Side-chain swaps in a nanobody against an OmpR/PhoB-type domain

Target, an OmpR/PhoB-type domain-containing protein from Pseudoalteromonas ulvae: MLQGIVWVGKPAYYWPVLINVLQLSQLLCHLISMIKQPETITLKIGTLVLNYQTKQVSRDNQELTLQPIPWQILSILMQAHPRVVSRTELCDQIWGDDHTDSDALRSHLYQLRKIVDKPFTHPLIKTMHGIGFCLATTDTAIQ

Starting nanobody: EVQLVESGGGLVQAGGSLRLSCVASGIISSNDEMAWYRQPPGNERDWVATIMGSRIDYADSVKGRFTVSRDNAKNTLYLQMNSLEPEDTATYYCWDVDRNIWGQGTLVTVSS

Predicted structure:
Amino acid sequence: MLQGIVWVGKPAYYWPVLINVLQLSQLLCHLISMIKQPETITLKIGTLVLNYQTKQVSRDNQELTLQPIPWQILSILMQAHPRVVSRTELCDQIWGDDHTDSDALRSHLYQLRKIVDKPFTHPLIKTMHGIGFCLATTDTAIQ
Amino acid sequence: EVQLVESGGGLVQAGGSLRLSCVASGIISSNDEMAWYRQPPGNERDWVATIMGSRIDYADSVKGRFTVSRDNAKNTLYLQMNSLEPEDTATYYCWDVDRNIWGQGTLVTVSS
Repeated sequence: MLQGIVWVGKPAYYWPVLINVLQLSQLLCHLISMIKQPETITLKIGTLVLNYQTKQVSRDNQELTLQPIPWQILSILMQAHPRVVSRTELCDQIWGDDHTDSDALRSHLYQLRKIVDKPFTHPLIKTMHGIGFCLATTDTAIQ
Repeated sequence: EVQLVESGGGLVQAGGSLRLSCVASGIISSNDEMAWYRQPPGNERDWVATIMGSRIDYADSVKGRFTVSRDNAKNTLYLQMNSLEPEDTATYYCWDVDRNIWGQGTLVTVSS
């Protein structure tokens, strides 16, 4: 009986090396999954794509340019999708305790729709009257 | 519940004019975002114009020919269409953007 190495199987000599390579591969896959996948950096819903790092937005492979507040609104709606986001929740996330009045949010939603919806066949930014706002689940107009 | 009813569609010769109306069954604020869309036969729905308060925007294809106006006393949105072209042939829809309510549409046919 040898201390430190109890078993010496010649046929199993390759297995420790193979197991180490396989274990490293599993650890790398696990570590990659733990540091958040590209979905955390890029969010895609249908043909709408948003990149949190570069602030780039596209729909139907057409690059869109958004001002900061409209961009934040879109980001919040995409993260919450398909959940409805209340006006209060939107204002809280964008302005915190310094809530602006309803005209400011309405103006920014107008600009967001002008860029994201108007150039395309179907509007994505939906109002759920008395509840809040959400992002449509498809590019098709389903009413 | 608010309902939207479009009217004023019909057959018109190229170069002619039409005025579409969109009557709301409930009170609509002057600050509400309202829009006109159209769907040409066999094609996808296209944006035409949007109004919110004093802001008015038009699609490039209709700018200078179409005019949106609002009569708050009548809860009515108008689309004045001038210099109509055969390519303007479509079903025209009114959309209350804030309530997410669509009208039934009114057909406009422009003959050459």

The site is largely helical and positively charged. Target Tyr110 sits among Arg106, Arg113, Lys114 and Lys118, with Lys126 and Thr127 on a strand and His129 in a loop. Numbering runs sequentially along each chain, not by an antibody scheme. All structures and outcomes here are computed, and none comes from an assay.

Checked D57P + N100D in silico; it looks like a large downgrade. In the parent sequence, binder Asp57 (CDR2) hydrogen-bonds to target Tyr110 and pairs with Lys114, while binder Asn100 (CDR3) only grazes target Lys126 and Thr127. The mutant has no reliable pose. Proline removes the carboxylate and constrains the backbone, a plausible cause, though the swaps are not separated.

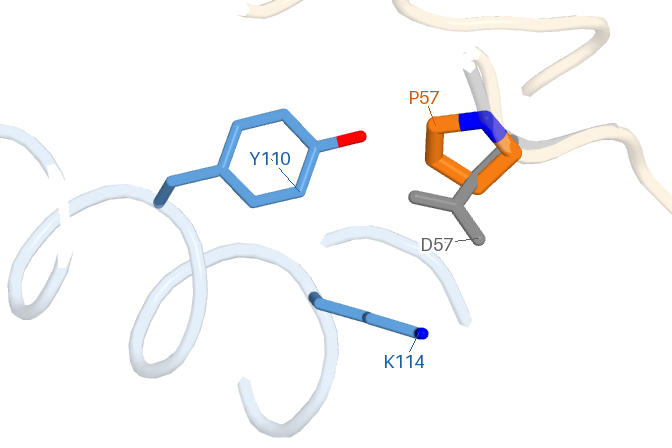
D57P laid onto the parent pose, with the old side chain gray, the new one orange, and target Tyr110 and Lys114 blue. Only one of the repeated predictions is pictured each time, with dashes for its possible hydrogen bonds; a bond that most other predictions lack is treated as absent in the text.

When it comes to M52E + N100D, predicted binding gets much worse. Binder Met52 (CDR2) rests against target Arg106 and Tyr110, and the mutant cannot be placed with confidence. Glutamate may pay too much to shed water there, but with N100D again present, the blame is uncertain.

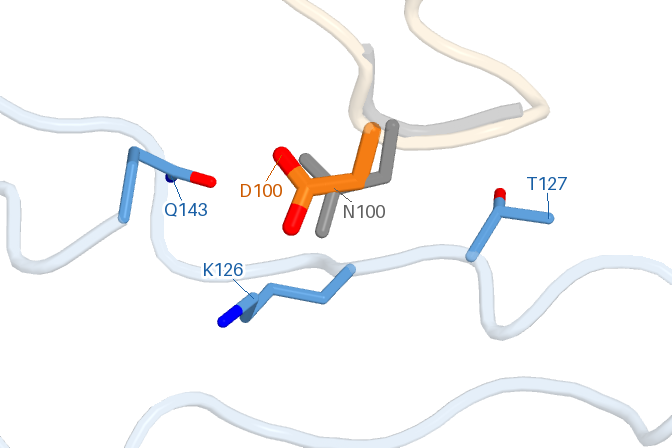
N100D laid onto the parent pose, near target Lys126, Thr127 and Gln143.

Swap in I56W and the nanobody is predicted to bind about like the parent sequence. Isoleucine and tryptophan at this CDR2 position both just brush target Tyr110, so the larger ring apparently finds nothing more to hold.

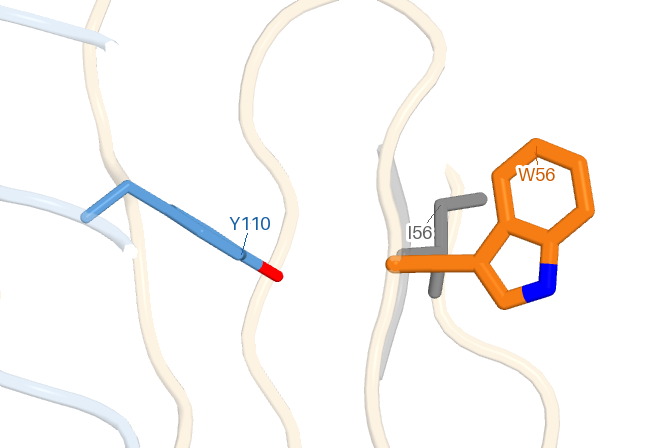
I56W beside target Tyr110.

Modeling suggests that with D98Q + R99K the binder loses much of its affinity. In the parent's CDR3, Asp98 forms a salt bridge with target Arg106, and binder Arg99 lies against target His129. Glutamine drops the negative charge and lysine lacks arginine's flat guanidinium group. Either could matter, and no trustworthy pose emerges.

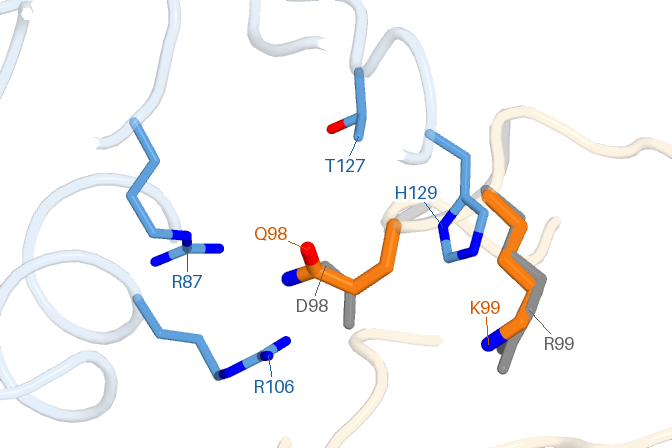
D98Q + R99K laid onto the parent pose, with target Arg106, Thr127 and His129.

Predicted binding change for M52L: a decrease. Binder Leu52 meets target Arg106 and Tyr110 as methionine does, so the contacts do not explain the loss. Perhaps a branched side chain fits between them less well than a flexible, unbranched one.

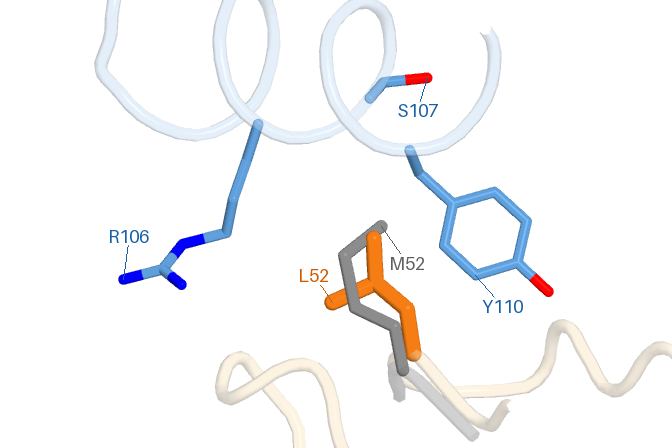
M52L with target Arg106, Ser107 and Tyr110.

Checked N31W + V97W computationally; it looks like a steep downgrade. Binder Asn31 (CDR1) skims target Asp103 and Arg106. Binder Val97 (CDR3) leans on target Arg113 and makes a backbone hydrogen bond to Thr127. The mutant's placement is uncertain, possibly because one or both tryptophans crowd the interface.

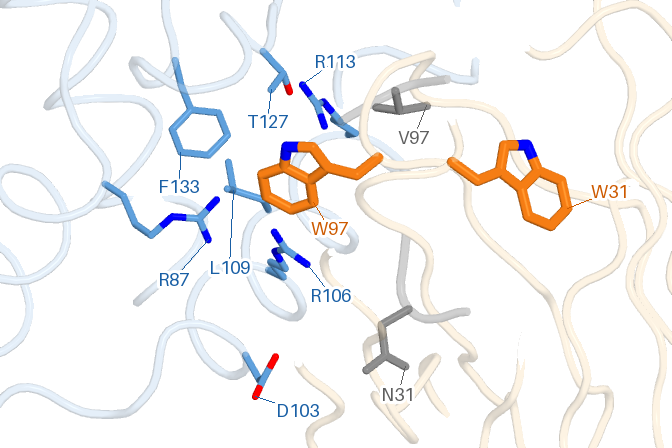
N31W + V97W with target residues including Asp103, Arg106, Arg113 and Thr127.

As for R55N + D98S, computed binding stays about where it was. Binder Arg55 (CDR2) hydrogen-bonds to target Ser107 and contacts Tyr110, whereas asparagine keeps only the tyrosine contact. Binder Ser98 gives up the salt bridge to target Arg106 and scarcely reaches Thr127 and His129. Elsewhere, framework Glu44 gains a hydrogen bond to target His122. Either the lost interactions are worth little or the changes offset each other.

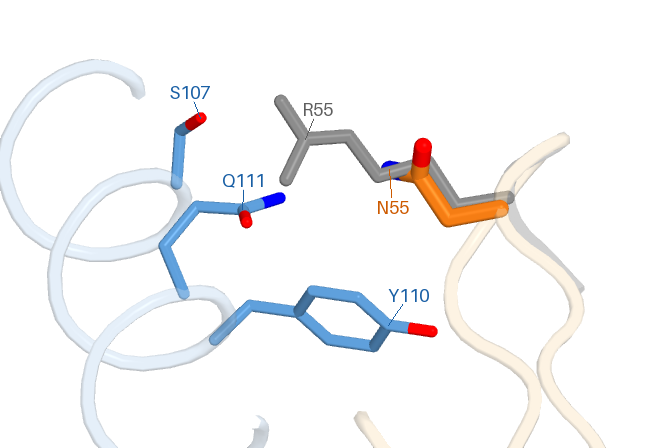
R55N with target Ser107, Tyr110 and Gln111.

Swap in D98Y and the nanobody ends up a far weaker predicted binder. Tyrosine cannot keep the salt bridge to target Arg106, and no dependable pose results. Since serine is tolerated here alongside R55N, bulk seems a likelier problem than lost charge alone.

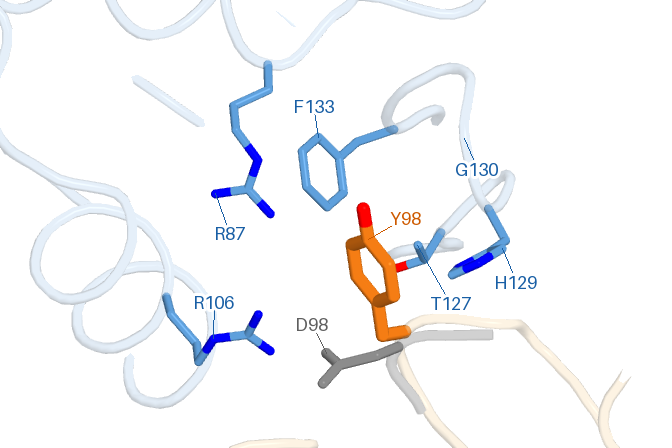
D98Y laid onto the parent pose, with target Arg87, Arg106, His129 and Phe133.

Modeling suggests that D98W costs the binder a great deal of affinity. Again the partner for target Arg106 is gone and the complex is poorly defined. A second large ring faring this way supports the idea that space here is limited.

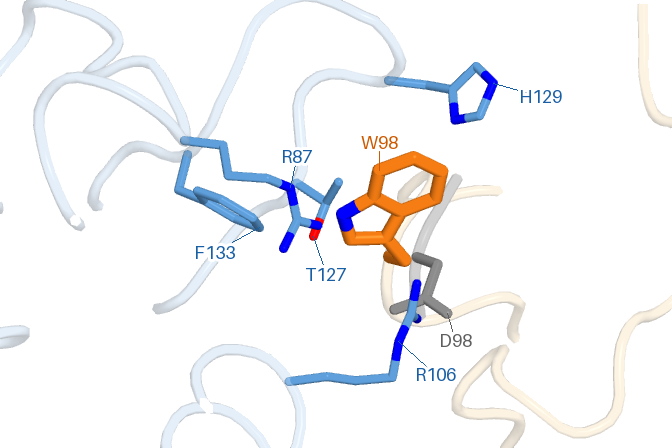
D98W laid onto the parent pose, with target Arg87, Arg106, His129 and Phe133.

Predicted binding change for N31K: a large decrease. The light touch of binder Asn31 on target Asp103 and Arg106 does not account for this, and the mutant gives no reliable structure. Repulsion between the new lysine and target Arg106 is one possibility.

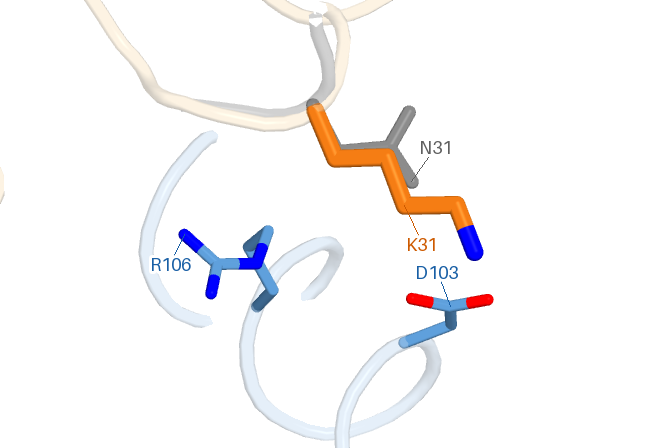
N31K laid onto the parent pose, near target Asp103 and Arg106.

Checked R55M + N100D in silico; it looks like an upgrade, and both swaps enter the parent sequence. Binder Met55 loses arginine's hydrogen bond to target Ser107 but still lies against Ser107 and Tyr110. Binder Asp100 turns a glancing contact into a salt bridge with target Lys126. Both swaps make the binder more negative, which probably suits this basic surface, though neither can take sole credit. N100D is evidently acceptable here, shifting suspicion toward D57P and M52E in the earlier pairs.

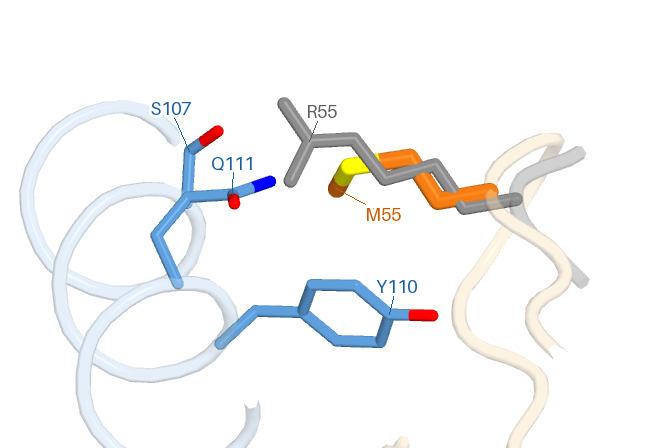
R55M with target Ser107, Tyr110 and Gln111.

When it comes to R99N, predicted binding gets worse than in the new parent sequence. Binder Asn99 hydrogen-bonds to target His129 where arginine packed against it. Broad contact with the ring may be worth more than that bond.

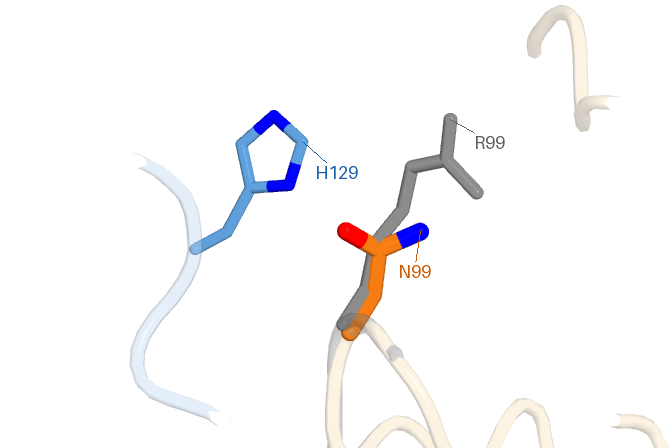
R99N beside target His129.

Swap in T50D + D57E and the modeled binder ends up much weaker. In CDR2, Asp50 keeps threonine's contacts with target Tyr110 and Lys118, adding a hydrogen bond to the first and a salt bridge to the second. Binder Glu57 still pairs with target Lys114 but loses the hydrogen bond to Tyr110. Burying a charge at position 50 or lengthening the side chain at 57 may outweigh the additions. Extra negative charge is no guarantee.

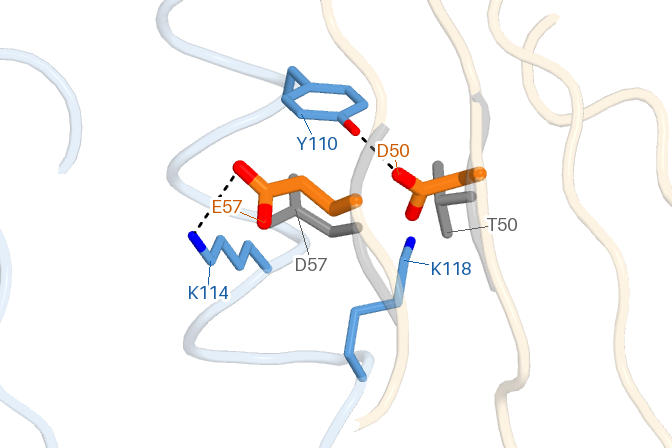
T50D + D57E with target Tyr110, Lys114 and Lys118.

Modeling suggests that with D57N + D100G the binder loses affinity sharply. The swaps remove the carboxylates that pair with target Lys114 and Lys126, and no convincing pose remains. Lost charge pairing is a reasonable reading, but each swap's share is unknown.

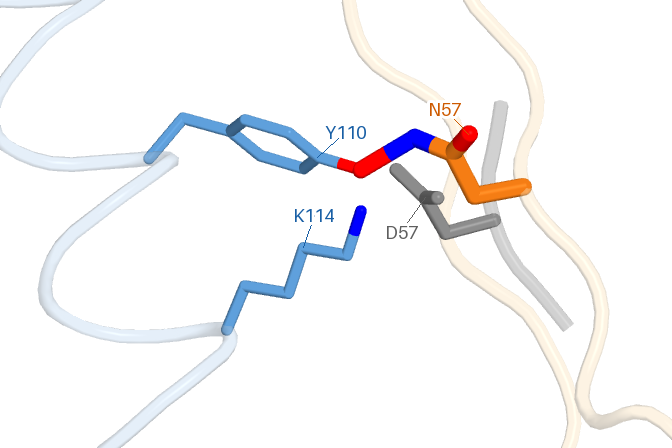
D57N with target Tyr110 and Lys114.

Predicted binding change for V97I: an increase, and the swap joins the parent sequence. Binder Ile97 sits against target Arg113 as valine does, while binder Arg99 gains a hydrogen bond to target His129. The extra carbon may fill space better and settle CDR3.

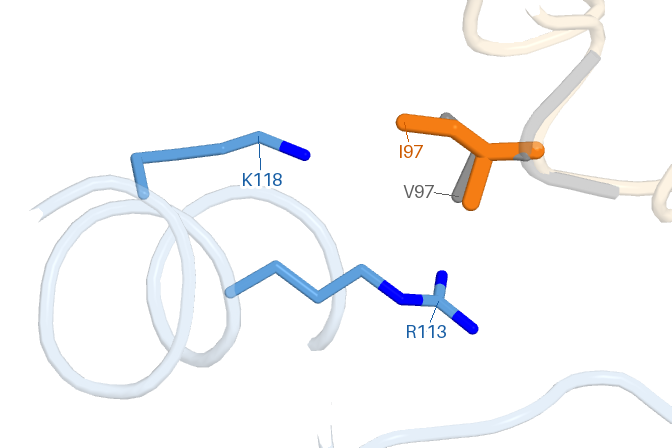
V97I with target Arg113 and Lys118.

Checked M52F computationally; it looks like a major downgrade. Binder Phe52 retains the contacts with target Arg106 and Tyr110 and adds Ser107. However, binder Met55 loses touch with target Ser107, and binder Asp57 loses its packing and backbone hydrogen bond with target Tyr110. New framework contacts, Glu44 to target His122 and Arg45 to target Ile142, do not compensate. The ring seems to displace its CDR2 neighbors.

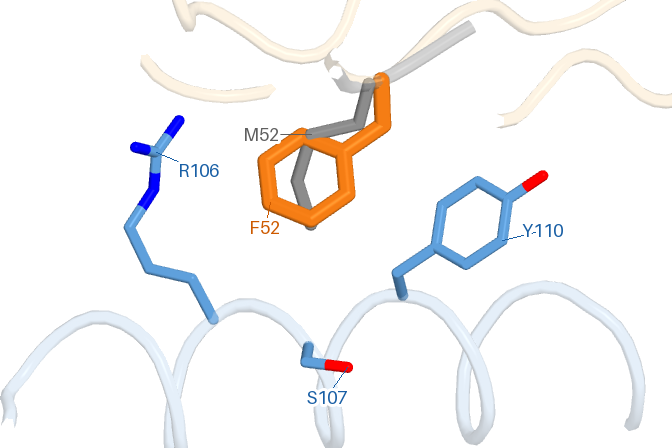
M52F with target Arg106, Ser107 and Tyr110.

The best design carries R55M + V97I + N100D and is predicted to bind far better than the start, with a confidently modeled interface: EVQLVESGGGLVQAGGSLRLSCVASGIISSNDEMAWYRQPPGNERDWVATIMGSMIDYADSVKGRFTVSRDNAKNTLYLQMNSLEPEDTATYYCWDIDRDIWGQGTLVTVSS

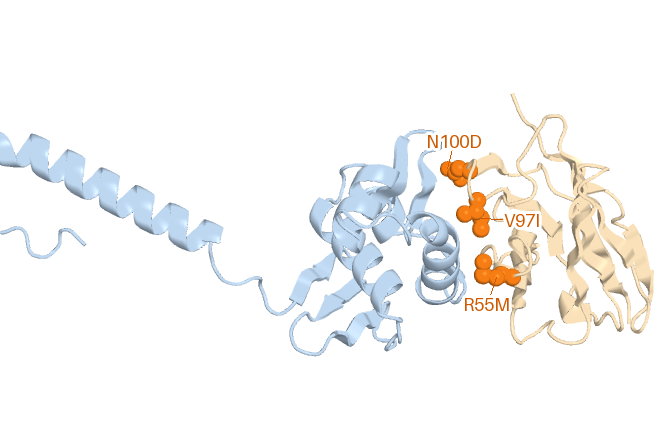
The final complex, with the target pale blue, the binder pale orange, and the side chains from R55M + V97I + N100D as orange spheres.

The predictions favor a binder that surrounds target Tyr110 with close-fitting side chains and meets the nearby basic residues with well-placed acids. In CDR2, that means flexible methionines at 52 and 55, threonine at 50, and aspartate at 57 to engage target Tyr110 and Lys114. Binder Glu33 pairs with target Arg113 and Lys118, and binder Glu44, Trp47 and Trp95 add packing, though none of these is tested by a swap.

In CDR3, the models prefer isoleucine at 97 against target Arg113, a small residue such as aspartate at 98 near target Arg106, and arginine at 99 on target His129. Binder Asp100 belongs to a favorable pair, but its salt bridge to target Lys126 is not among the final model's contacts, so its role is less certain.

The predictions argue against leucine or phenylalanine at binder position 52, large rings at 98, asparagine at 99, and lysine at 31, where the final Asn31 makes a backbone hydrogen bond to target Arg106. Every mutant that replaces binder Asp57 also fares badly, as does the one with tryptophans at 31 and 97, though that evidence comes only from paired swaps.